# Side chains at a nanobody interface with a Xanthomonas SPOR domain-containing protein

The target, a SPOR domain-containing protein from Xanthomonas: MTDNTRYILQAGSFGASGDAESTKAKLAMMGLAARVESADISGKTVYRVRMGPYGSAGELAEAKQKLTGSGLPAIAIKAQ

The starting nanobody, numbered sequentially along its chain: QVQLVESGGGLVQAGGSLRLSCGASGTSIIFLSMGWYRQASGKQRELVASIINAFIIKYADSVKGRFTISRDNAKNTVYLQMNSLKPEDTAVYYCKAELQTYDSLNDYWGQGTQVTVSS

All structures and binding outcomes here are computer predictions, not measurements.

## CDR2 and its surroundings

The first variant, I30Q+I52H+Q100I+L105I, gives a predicted loss against the starting design, our template. The template's Ile30 rests on target Gly71, and Ile52 on target Phe14 and Asp19. Making both more polar may weaken that packing, but the variant has no reliable modelled pose to check.

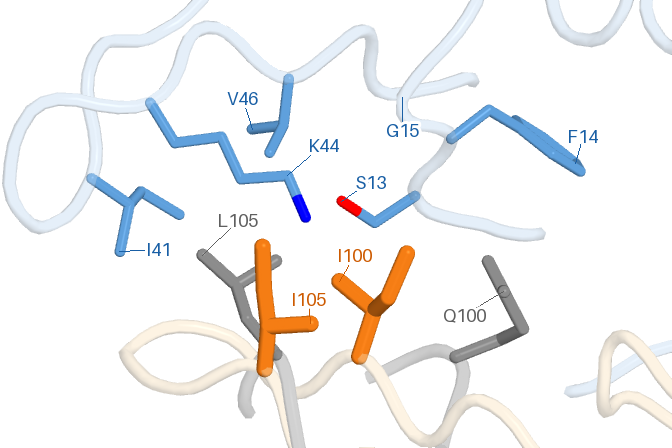
Q100I and L105I overlaid on the template pose near target Phe14 and Val46, with old side chains gray, new ones orange and target residues blue. The close-ups each come from a single predicted structure, whose polar contacts are dashed; some don't hold up in repeat predictions, and the text doesn't count them.

A54M+I56F is predicted to be very harmful. In the template's CDR2, Ala54 lies against target Gly71, and Ile56 against target Asp19 and Ser22. Both replacements are larger, so crowding is plausible, though their placement is uncertain.

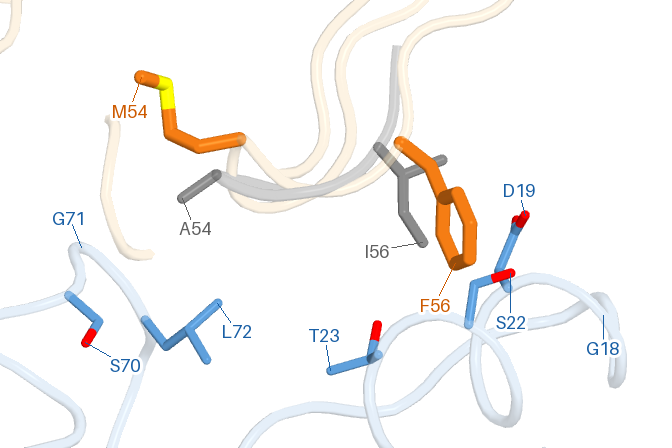
A54M and I56F overlaid on the template pose near target Asp19, Ser22 and Gly71.

With I52V+A54T+F55W+Q100L, the result is a predicted loss. The template's Phe55 covers a largely nonpolar helical patch formed by target Thr23, Lys26, Leu27, Met30, Ser70 and Leu72. This ring grows while Ile52 shrinks, and without a trustworthy pose their effects cannot be separated.

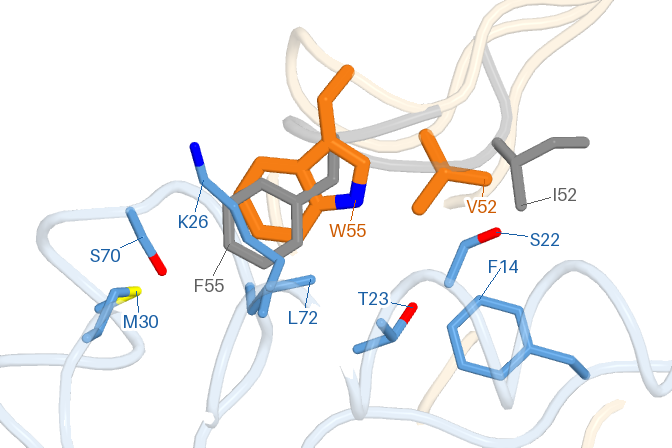
F55W and I52V near target Phe14, Lys26 and Met30.

I30S+F31N+I52R brings a large predicted loss. It replaces three hydrophobic side chains, including CDR1's Phe31, which sits on target Pro73. Arginine could in principle pair with target Asp19, but no dependable pose supports this.

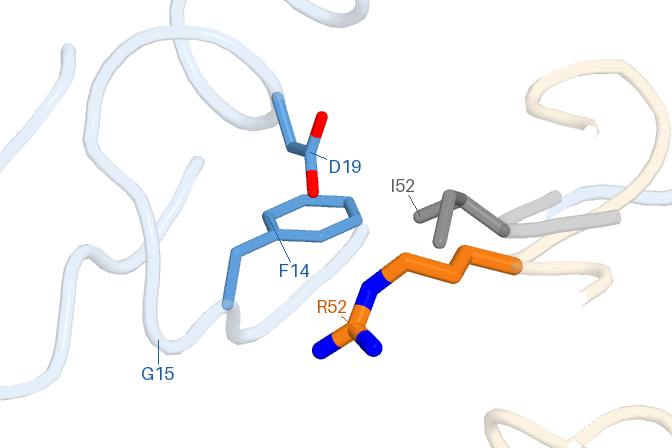
I52R beside target Phe14, Gly15 and Asp19.

The variant I30V+I52T+N53F+K58R is predicted to be harmful. The template's Asn53 hydrogen-bonds to target Thr23, and its Lys58 forms a salt bridge with target Asp19. Arginine keeps the charge, whereas a phenylalanine side chain cannot make that hydrogen bond. The new contacts are unresolved.

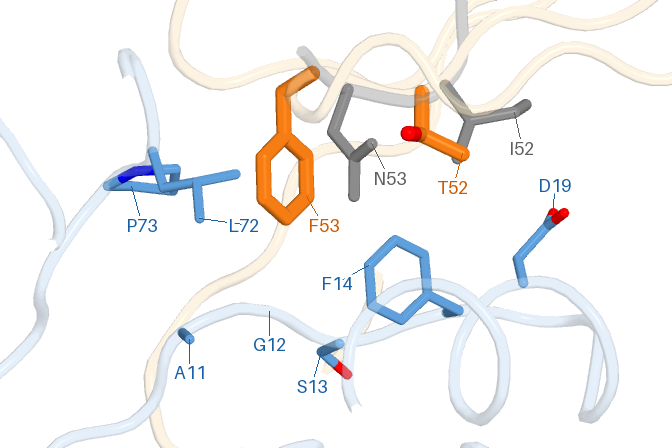
N53F and I52T near target Phe14, Asp19 and Leu72.

## CDR3 and the charged contacts

For F31I+A54K+I56T+Y102R, the predicted loss is large. In the template's CDR3, Tyr102 lies across target strand residues Gln10, Arg48, Ile75 and Ile77. An arginine here might be repelled by target Arg48, although the model cannot place this variant with confidence.

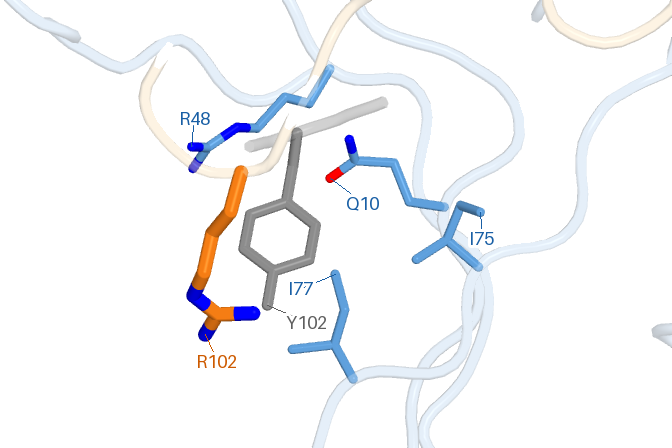
Y102R overlaid on the template pose near target Arg48, Ile75 and Ile77.

F31S+I52R+Q100Y+L105D is predicted to do great harm. The template's Leu105 nestles against target Ile41, Lys44 and Val46. Aspartate would bring a charge to mostly nonpolar surroundings, one possible cost among several in a complex that remains unresolved.

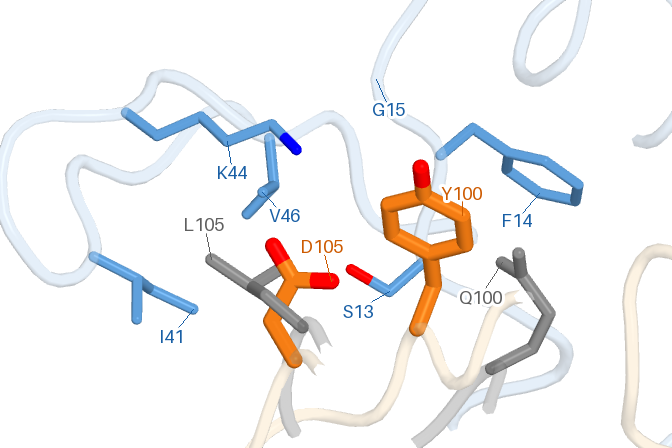
Q100Y and L105D overlaid on the template pose near target Phe14, Ile41 and Val46.

Combining I30M+I56L+K58L produces a large predicted loss. Two substitutions stay hydrophobic but change shape, while the third removes the charge that pairs with target Asp19. Losing that salt bridge is a reasonable suspect, with no firm pose to confirm it.

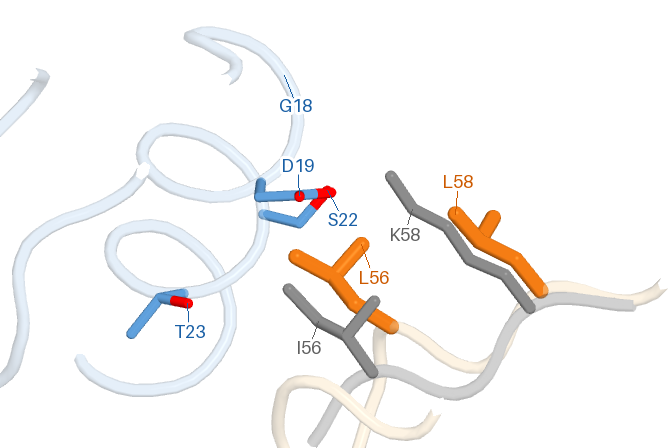
I56L and K58L overlaid on the template pose near target Asp19 and Ser22.

F31L+I52M+Y102F is predicted to be very harmful. These mild-looking exchanges all alter side chains that pack on the target, at its Pro73, Phe14 and Ile75 respectively. Shape may matter as well as hydrophobicity, but no new contacts can be established to explain the result.

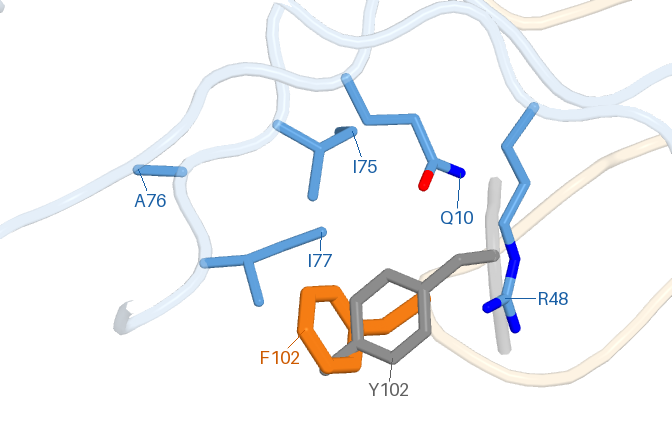
Y102F overlaid on the template pose near target Gln10, Arg48 and Ile75.

A large predicted loss follows N53F+I57T+Q100Y+L105H. In the template, Ile57 has no stable contact and Gln100 only grazes the target. The more evident costs are Asn53's hydrogen bond and Leu105's nonpolar packing, an inference from the template alone because the variant's pose is uncertain.

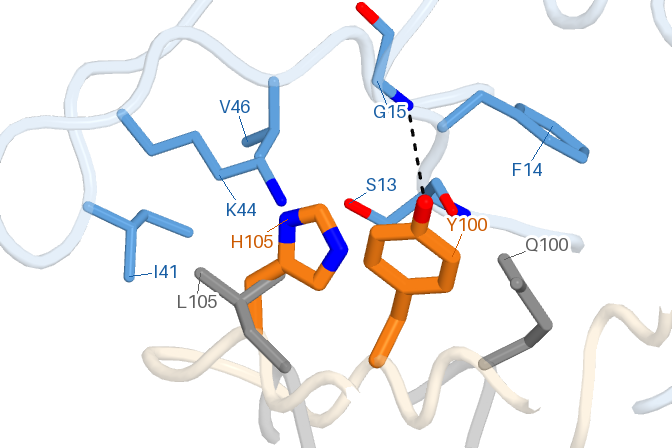
Q100Y and L105H near target Ser13, Phe14 and Val46.

I56K+K58N+Q100T amounts to a large predicted loss. It removes the positive charge at binder position 58 and adds one at 56, also next to target Asp19. Moving the charge apparently fails to make up for the original salt bridge and packing, though no convincing pose emerges.

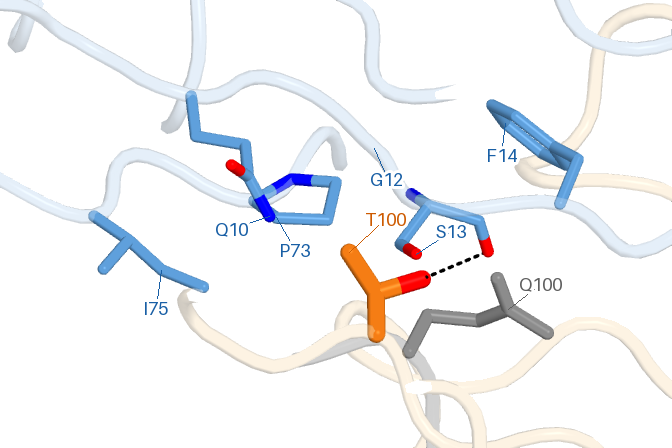
Q100T near target Gly12, Ser13 and Pro73.

## The backbone along the target's strands

A54V+E98R+Y102V+D103Y gives a predicted gain and becomes the template. Val54 packs on target Leu72, where alanine met target Gly71. Val102 keeps the tyrosine's contacts with target Ile75 and Ile77 and adds a backbone hydrogen bond to target Arg48. Arg98 and Tyr103 only brush the target.

Elsewhere, binder Thr101 gains a backbone hydrogen bond to target Gln10, while binder Phe31 and Leu105 reach target Ile75 and Ser13, respectively. CDR3 seems to settle closer to the strands, but no single substitution can be credited.

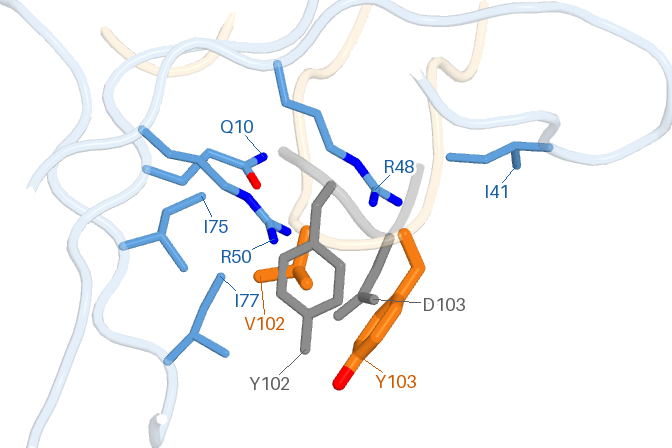
Y102V and D103Y near target Arg48, Ile75 and Ile77.

Against this template, I52R+V54A+Q100F+V102D is predicted to be very harmful. Gln100 now hydrogen-bonds to the backbone of target Ser13, which a phenylalanine side chain cannot do, and aspartate would put a charge beside target Ile75 and Ile77. The variant cannot be positioned reliably, so these remain possibilities.

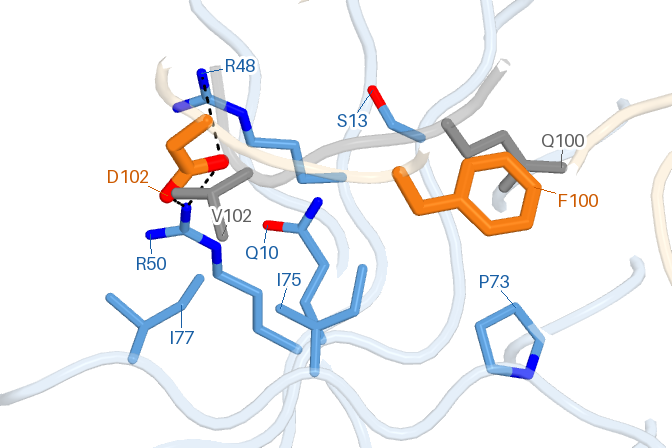
V102D and Q100F near target Ser13, Arg48 and Ile75.

F31L+N53L+R98G+V102I leads to a large predicted loss. Leucine gives up Asn53's hydrogen bond to target Thr23, and isoleucine adds bulk where Val102 meets the strands. With the pose in doubt, neither can be singled out from the other two substitutions.

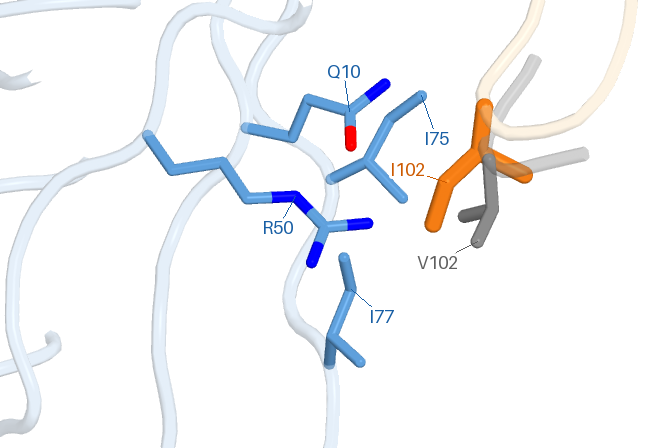
V102I near target Gln10, Ile75 and Ile77.

Q100W+T101G is predicted to be helpful, and the template takes both substitutions. Trp100 trades glutamine's hydrogen bond for broad packing on target Gln10, Ala11, Gly12, Ser13, Pro73 and Ile75. Gly101 lacks threonine's backbone hydrogen bonds to target Gln10 and Ser13, and binder Leu105 leaves target Ser13 and Phe14. The ring's coverage may outweigh these costs, or glycine's flexibility may help.

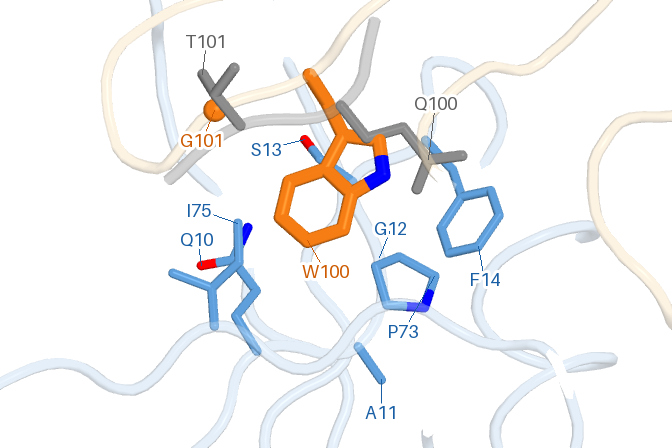
Q100W and T101G near target Gln10, Ser13 and Pro73.

## The helical patch and the neighboring strands

F31T+F55W+W100Q yields a predicted gain and is carried forward. Trp55 covers the same target residues as the template's phenylalanine, perhaps more fully. Thr31 keeps only a glancing contact with target Pro73, while binder Ile30 gains target Leu72. The restored Gln100 bonds to the backbone of target Ser13 again, and Gly101 now makes backbone hydrogen bonds to target Gln10 and Ser13.

F55W also appeared in an earlier predicted loss, so its value cannot be judged apart from the accompanying substitutions.

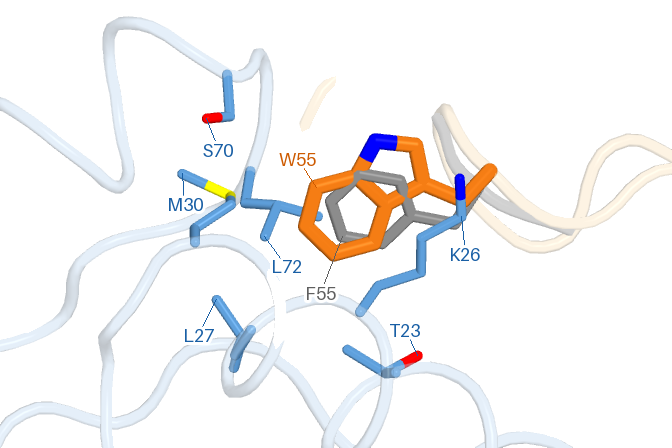
F55W beside target Thr23, Lys26, Leu27, Met30 and Leu72.

V54I+G101R+Y103V is predicted to be very harmful. Ile54 extends its packing from target Leu72 to Ser70 and Gly71. Arg101, however, rests on target Ile75 without glycine's backbone hydrogen bonds, and Val103 loses the one that Tyr103 makes to target Arg48 in the template. Binder Ile30, Ile56 and Val102 also shed contacts. Extra local packing seems a poor exchange for CDR3's hold on the strands.

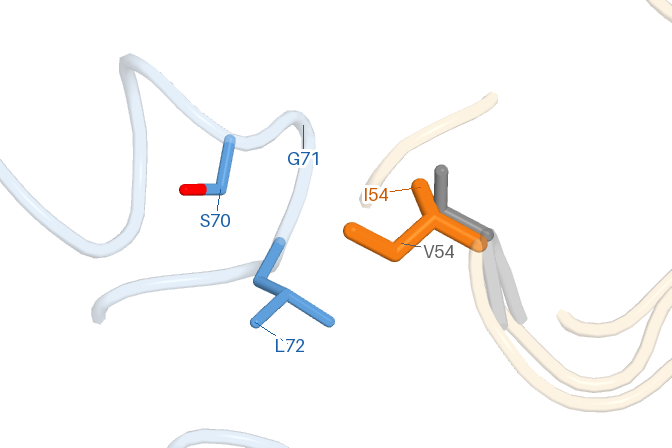
V54I beside target Ser70, Gly71 and Leu72.

## What the target asks of a binder

The best design is the template reached with F31T+F55W+W100Q: QVQLVESGGGLVQAGGSLRLSCGASGTSIITLSMGWYRQASGKQRELVASIINVWIIKYADSVKGRFTISRDNAKNTVYLQMNSLKPEDTAVYYCKARLQGVYSLNDYWGQGTQVTVSS

It differs from the start by F31T+A54V+F55W+E98R+T101G+Y102V+D103Y, a large predicted gain with a confidently modelled interface.

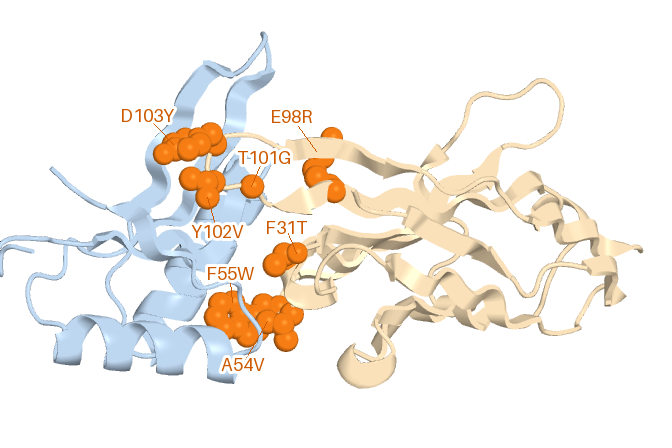
The final complex, with the target pale blue, the binder pale orange and side chains that differ from the start as orange spheres.

At the target's helices, the predictions favor a large aromatic at binder position 55 over target Leu27 and Met30, with Val54 and Ile30 against target Leu72. They favor keeping Ile52 and Ile56 for packing, Asn53 for its hydrogen bond to target Thr23, and Lys58 for its salt bridge with target Asp19.

Along the strands, they favor a CDR3 rich in backbone hydrogen bonds: Gln100 to target Ser13, Gly101 to target Gln10 and Ser13, Val102 to target Arg50, and Tyr103 to target Arg48. Compact, nonpolar Val102 suits target Ile75 and Ile77, while Leu105 covers target Phe14 and Val46.

The predictions argue against replacing binder residues 52, 53, 56 or 58, placing charges at 102 or 105, and disturbing the backbone contacts at 101 and 103. Because substitutions always came in groups, each of these preferences is an inference.